# Sequence changes in a minibinder against a DsbA family protein

Target, a DsbA family protein from unclassified *Streptomyces* (possibly one domain of it): MNDSSPADLTGPAAPVVIDVWCELQCPDCTRALDDVHALRARYGDRVDLRLRHFPLEKHKHAFAAAQAAEEAFEQGKGWPYVEAVLGKVADLDKKGEAVLVETARELGLDAEEFDTALVDGRHILIVDADQAEGKAIGVTGTPTYVVDGRRLDGGKSQEGLRERVEEITDRLLA

Starting design, a 66-residue minibinder: REATADERVAHVDLLLRYLKMVFGKDDPEYFAAPVQKIIDHFEKRGQLSPEIRRRAEDALEEVANQ

All structures and binding effects described here are computational predictions; none has been measured in the laboratory.

1. The starting design is the current lead, and trial 1 makes two replacements in the binder's helix 2, I38Q and H41R. Ile38 packs against the target's Val119, while His41 lies against the target's Thr116, Val119 and Asp120. The pair is predicted to be strongly deleterious, so the current lead stays. The model finds no dependable placement for the variant, and its new contacts cannot be read. A likely factor is that polar Gln38 is a poor partner for apolar Val119.

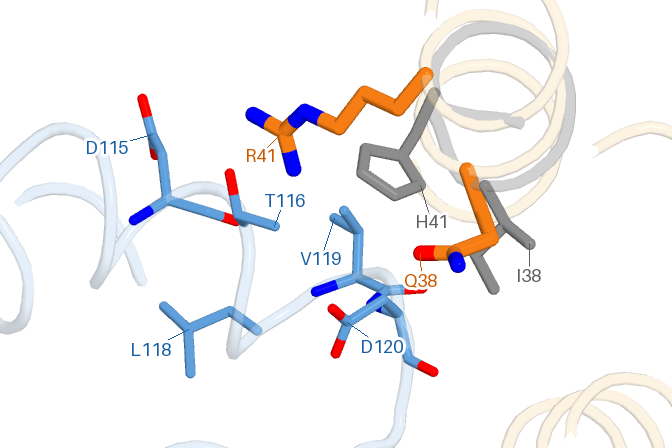
Close-up of I38Q and H41R laid onto the earlier design's pose, with the old side chains gray, the new ones orange and the target's Asp115, Thr116, Leu118, Val119 and Asp120 blue. In every panel, a dashed line is a polar contact in that particular model; the discussion ignores those that don't recur across predictions.

2. Trial 2 combines D27N, in the loop after helix 1, with F42V in helix 2. In the current lead, the binder's Asp27 forms a salt bridge with the target's Lys60, and Phe42 packs on the target's Asp120. Together the replacements are predicted to be strongly deleterious, and neither is kept. Again no reliable pose emerges. Asn27 has no charge to offer Lys60 and Val42 is much smaller than Phe, so either change could contribute.

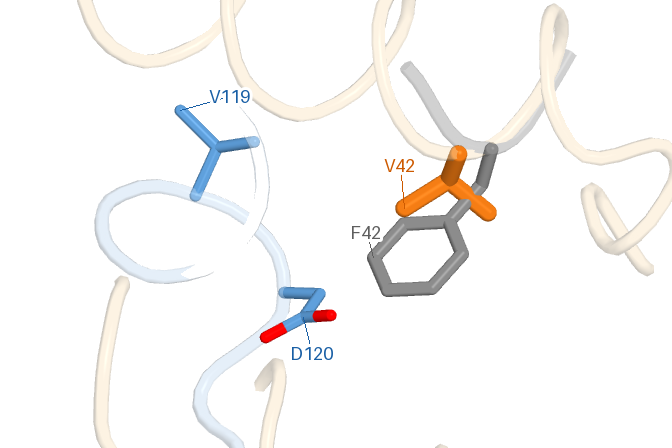
Close-up of F42V laid onto the earlier design's pose, with the target's Val119 and Asp120.

3. Trial 3 places two charges in helix 1 of the binder, L15R and Y18E. Leu15 packs on the target's Gly121 and Ile124. Tyr18 packs on the target's Phe63, Ile124 and Asp128, and hydrogen-bonds to Asp128 and Gln131. This pair, too, is predicted to be strongly deleterious, leaving the current lead unchanged. The variant has no trustworthy pose, but Glu18 would probably be unwelcome where Tyr18 sits, beside the acidic Asp128.

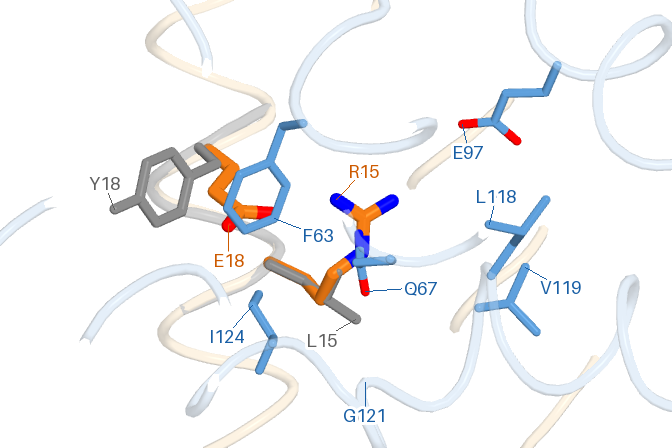
Close-up of L15R and Y18E laid onto the earlier design's pose, with the target's Phe63, Gln67, Glu97, Leu118, Val119, Gly121 and Ile124.

4. Trial 4 exchanges one apolar side chain for another at two binder positions, M21L in helix 1 and F42W in helix 2. Met21 packs on the target's Glu57, and Phe42 on the target's Asp120. The prediction is strongly deleterious, and the current lead stands. With no settled pose to examine, the cause remains open; the larger Trp42 may not fit the space that Phe42 occupies.

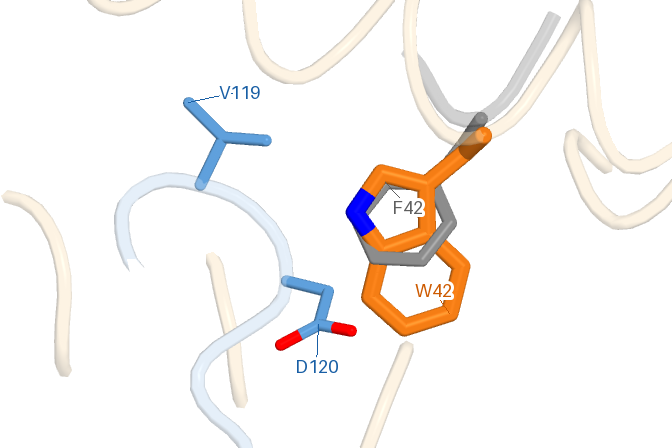
Close-up of F42W laid onto the earlier design's pose, with the target's Val119 and Asp120.

5. Trial 5 changes neighbouring residues in helix 2, H41Q and F42H. His41 touches the target's Thr116, Val119 and Asp120, and Phe42 packs on Asp120. The pair is predicted to be strongly deleterious and is dropped. This time the contacts are visible: Gln41 hydrogen-bonds to the target's Asp115 and Thr116 and still packs on Val119, while His42 stays against Asp120. The binder's Lys37 and Arg45 also gain salt bridges, to the target's Asp115 and Glu113, and Arg45 packs on Thr116. These gains do not explain the poor result, though a loss of apolar character at position 42 may matter.

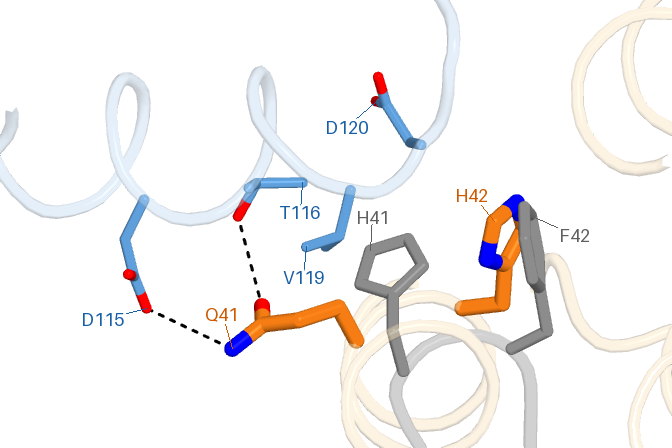
Close-up of H41Q and F42H, with the target's Asp115, Thr116, Val119 and Asp120.

6. Trial 6 turns to helix 1 with H11Q and L14V. His11 hydrogen-bonds to the backbone of the target's Gly121 and packs on Gly121, Ile124 and Leu125; Leu14 packs on Ile124, Leu125 and Asp128. The pair is predicted to be strongly beneficial, and both replacements are carried forward in a new current lead. Gln11 keeps its packing on Gly121 and Leu125 but loses the hydrogen bond, while Val14 holds all of Leu14's contacts. The binder's unchanged Arg17 now forms a salt bridge with the target's Asp128, a pairing of opposite charges that may account for part of the gain.

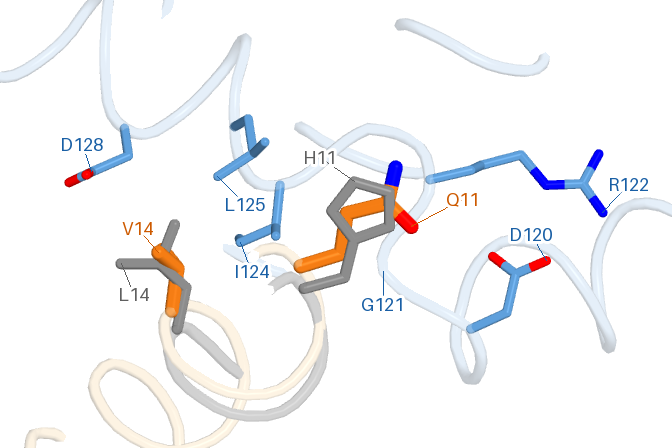
Close-up of H11Q and L14V, with the target's Asp120, Gly121, Arg122, Ile124, Leu125 and Asp128.

7. Trial 7 adds L19K in helix 1 and P34Q in helix 2. The binder's Leu19 packs on the target's Phe63, whereas Pro34 has no steady contact with the target. The pair is predicted to be beneficial, so Lys19 and Gln34 join the current lead. Lys19 gives up the Phe63 contact for a salt bridge with the target's Glu97, and Gln34 only grazes that same residue. The new charge pairing is the more likely source of the gain, although the two changes were not separated.

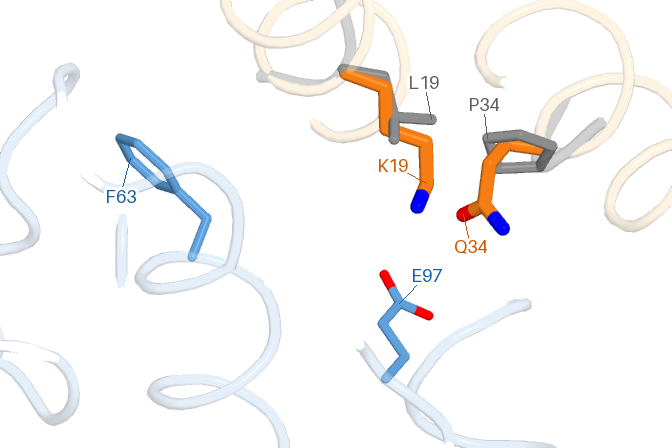
Close-up of L19K and P34Q, with the target's Phe63 and Glu97.

8. Trial 8 trims two apolar side chains, F23L in helix 1 and I38V in helix 2. Phe23 packs on the target's Lys60 and His61, and Ile38 on the target's Val119. The combination is predicted to be deleterious, and the current lead is retained. Leu23 keeps Lys60 but loses His61; Val38 still meets Val119, which the binder's Leu15 now touches more firmly. Less apolar surface at the two sites is a plausible reason.

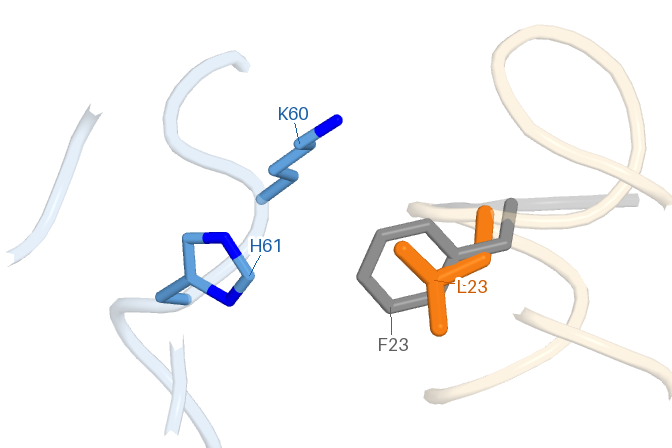
Close-up of F23L, with the target's Lys60 and His61.

9. Trial 9 makes two charge-preserving replacements in helix 1, R17K and D26E. Arg17 forms a salt bridge with the target's Asp128, and Asp26 has only slight contact with the target's Lys60. The pair is predicted to be neutral, and the current lead does not change. Lys17 keeps the salt bridge and Glu26 the slight contact, as might be expected when the charge at each site is preserved.

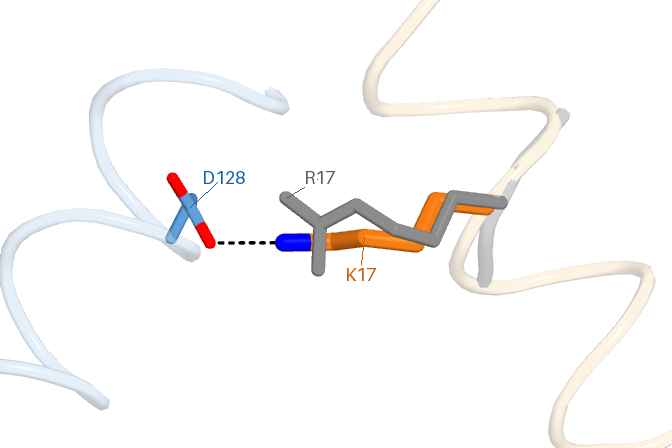
Close-up of R17K, with the target's Asp128.

10. Trial 10 enlarges one side chain and lengthens another in helix 1, L15Y and V22M. In the current lead, Leu15 makes only light contact with the target's Gln67, Leu118, Val119, Asp120, Gly121 and Ile124, while Val22 packs on Lys60 and Phe63. The prediction is deleterious, and both are discarded. Yet Tyr15 gains hydrogen bonds to Gln67 and to the backbone of Leu118, and packs on Gln67, Leu118, Gly121 and Ile124. Met22 adds Glu57 to its contacts, and the binder's Gln11 trades its packing on Gly121 for a hydrogen bond to the backbone of Arg122. The contacts do not explain the loss; Tyr15 may simply be too bulky here.

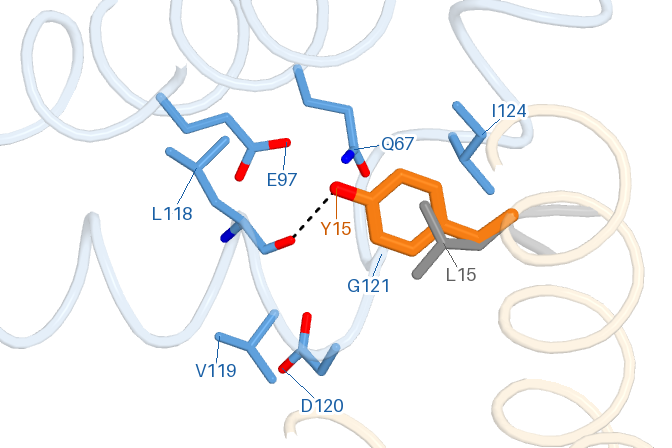
Close-up of L15Y, with the target's Gln67, Glu97, Leu118, Val119, Asp120, Gly121 and Ile124.

11. Trial 11 pairs L15W with K19T, both in helix 1. Leu15 has the light contacts just described, and Lys19 holds the salt bridge with the target's Glu97. The pair is predicted to be strongly deleterious, and the current lead remains. Trp15 only brushes the target's Gln67, Leu118 and Ile124, and Thr19 has no steady contact. Losing the charge that faces Glu97 probably hurts, but Trp15 could be equally responsible.

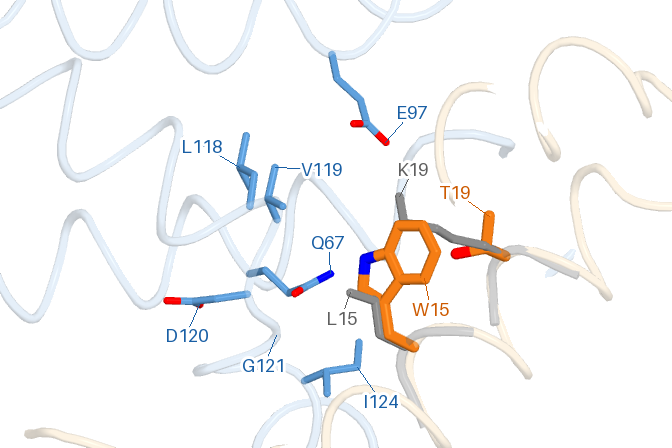
Close-up of L15W and K19T, with the target's Gln67, Glu97, Leu118, Val119, Asp120, Gly121 and Ile124.

12. Trial 12 alters adjacent residues in helix 2, K37F and I38V. Lys37 lightly touches the target's Val119, and Ile38 packs on it. Together they are predicted to be deleterious and are not kept. Phe37 makes no more of Val119 than Lys37 did, Val38 still packs there, and the binder's Leu15 gains packing on Gly121. The smaller Val38 may fill the site less well, but the contacts give no clear cause.

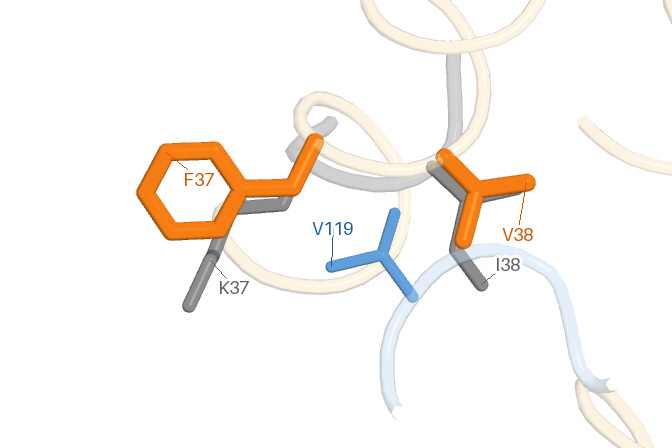
Close-up of K37F and I38V, with the target's Val119.

13. Trial 13 changes two helix 1 residues, Y18F and V22W. Tyr18 packs on the target's Phe63, Ile124 and Asp128 and hydrogen-bonds to Asp128 and Gln131; Val22 packs on Lys60 and Phe63. The result is predicted to be neutral, so the current lead is kept. Phe18 loses the hydrogen bonds but retains the packing and adds Val127. Trp22 spreads over Pro55, Leu56, Glu57, Lys60 and Phe63 and hydrogen-bonds to the backbone of His59. The binder's Lys19 and Phe23 gain contact with Phe63 as Met21 loses it. Added apolar contact may offset the lost hydrogen bonds.

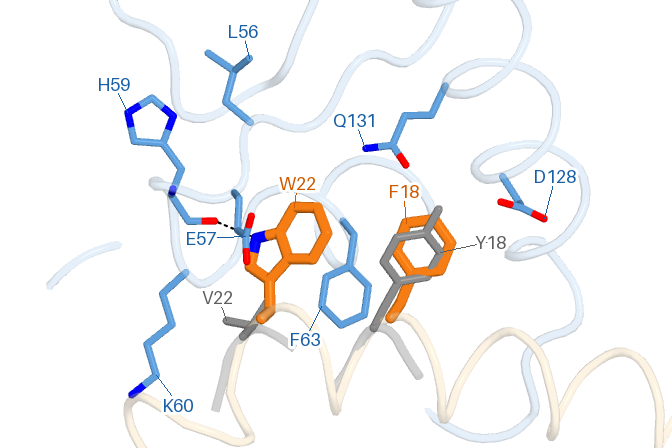
Close-up of Y18F and V22W, with the target's Leu56, Glu57, His59, Lys60, Phe63, Asp128 and Gln131.

14. Trial 14 tests L15V with V22L in helix 1. Leu15 lightly touches the target's surface from Gln67 to Ile124, and Val22 packs on Lys60 and Phe63. The pair is predicted to be deleterious and goes no further. Val15 packs on Ile124 alone. Leu22 packs on Lys60, with a hydrogen bond from its own backbone to that residue, but no longer reaches Phe63. The shorter Val15 probably covers less of the target.

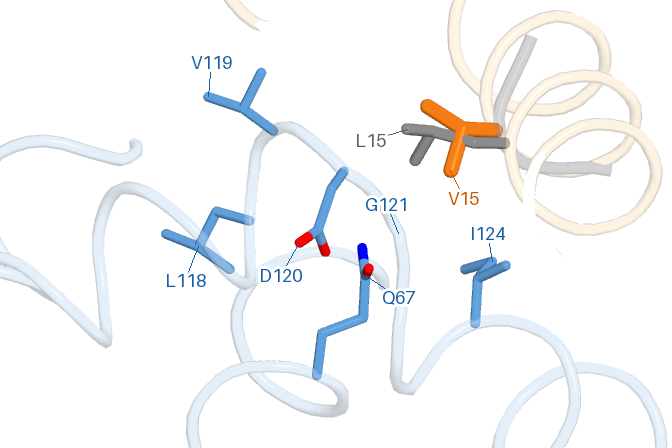
Close-up of L15V, with the target's Gln67, Leu118, Val119, Asp120, Gly121 and Ile124.

15. Trial 15 keeps V22L but couples it with R17K. Arg17 pairs with the target's Asp128, and Val22 packs on Lys60 and Phe63. This combination is predicted to be neutral, and the current lead stays. Lys17 preserves the salt bridge; Leu22 packs on Phe63 and hydrogen-bonds through its backbone to Lys60. Since V22L is tolerated here, L15V looks the likelier culprit in the previous trial, though the pairing differs.

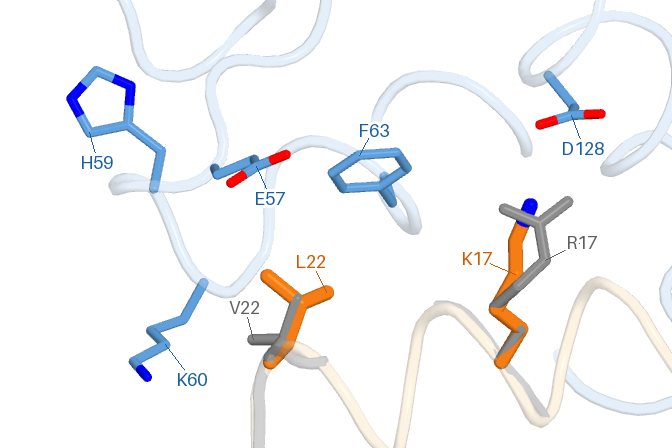
Close-up of R17K and V22L, with the target's Glu57, His59, Lys60, Phe63 and Asp128.

16. Trial 16 makes Q34E and H41L in helix 2. Gln34 barely meets the target's Glu97, and His41 packs on Val119 and Asp120. The pair is predicted to be neutral, and neither is adopted. Glu34 brings a like charge near Glu97, while Leu41 packs on Thr116, Val119 and Asp120, and the binder's Arg45 gains a salt bridge with Asp120. The unfavorable charge may cancel these gains.

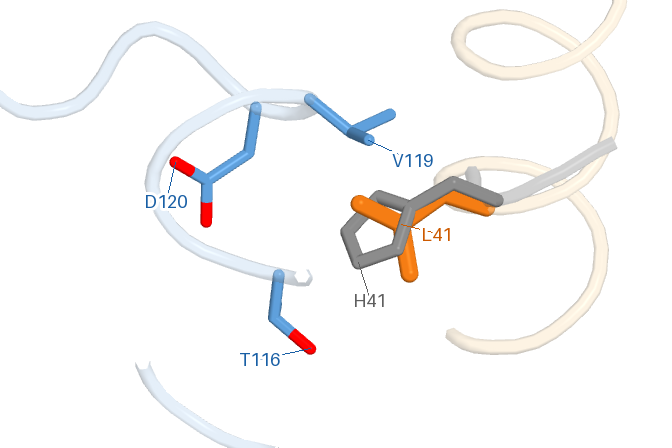
Close-up of H41L, with the target's Thr116, Val119 and Asp120.

17. Trial 17 introduces two acids into helix 1, Q11E and V14D. Gln11 packs on the target's Gly121 and Leu125, and Val14 on Ile124, Leu125 and Asp128. The pair is predicted to be strongly deleterious, and the current lead is unchanged. Glu11 and Asp14 keep those contacts, and Glu11 adds Arg122, but Asp14 puts a negative charge against apolar residues and close to the target's Asp128, a likely source of repulsion.

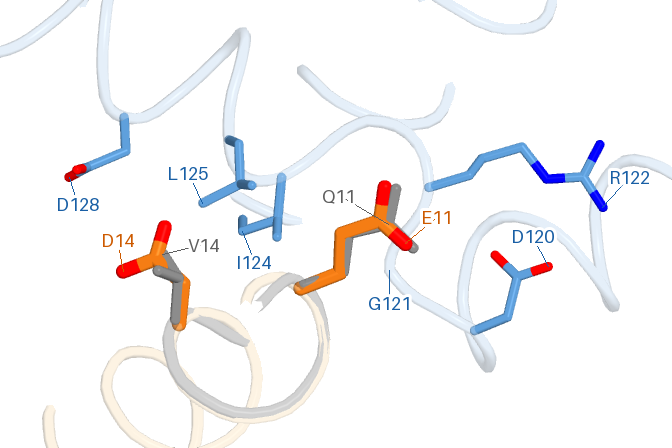
Close-up of Q11E and V14D, with the target's Asp120, Gly121, Arg122, Ile124, Leu125 and Asp128.

The overall best is the design from trial 7, which carries H11Q, L14V, L19K and P34Q and is predicted to be a far stronger binder than the start: REATADERVAQVDVLLRYKKMVFGKDDPEYFAAQVQKIIDHFEKRGQLSPEIRRRAEDALEEVANQ

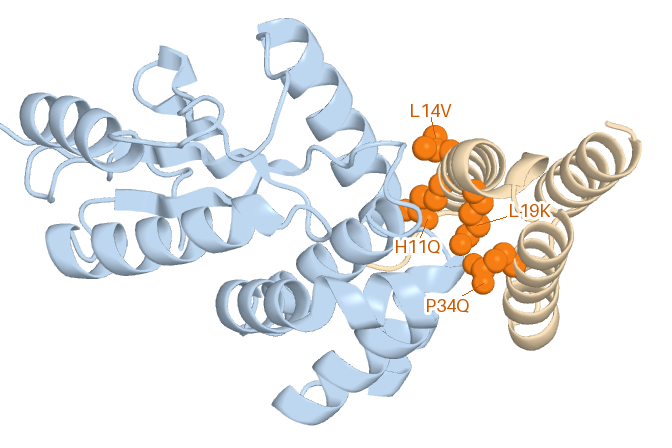
The whole final complex, with the target pale blue, the binder pale orange and the side chains that differ from the start shown as orange spheres.

What this target wants, as far as the predictions favor anything, is a helix 1 that mixes apolar packing with well-placed positive charge. Position 14 suits a small apolar residue against Ile124 and Leu125, and position 11 an uncharged polar one; acids at the two together fare badly. Position 17 needs a positive charge for Asp128, with Arg and Lys about equally good, and Lys at 19 suits Glu97. Position 18 favors an aromatic ring, Tyr or Phe, and position 22 accepts several apolar side chains beside Lys60 and Phe63. Leu is the safest choice at 15, since every alternative appeared in a losing pair.

In helix 2, Ile38 and Phe42 are best left alone, because each replacement tried there was also part of a losing pair. Position 41 tolerates Leu against Val119, whereas Arg and Gln appeared only in poor combinations. The main things to avoid are acids near Asp128 and the loss of apolar surface facing Val119. Because the replacements came in pairs, these preferences remain provisional, and extra contacts alone did not reliably predict a better design.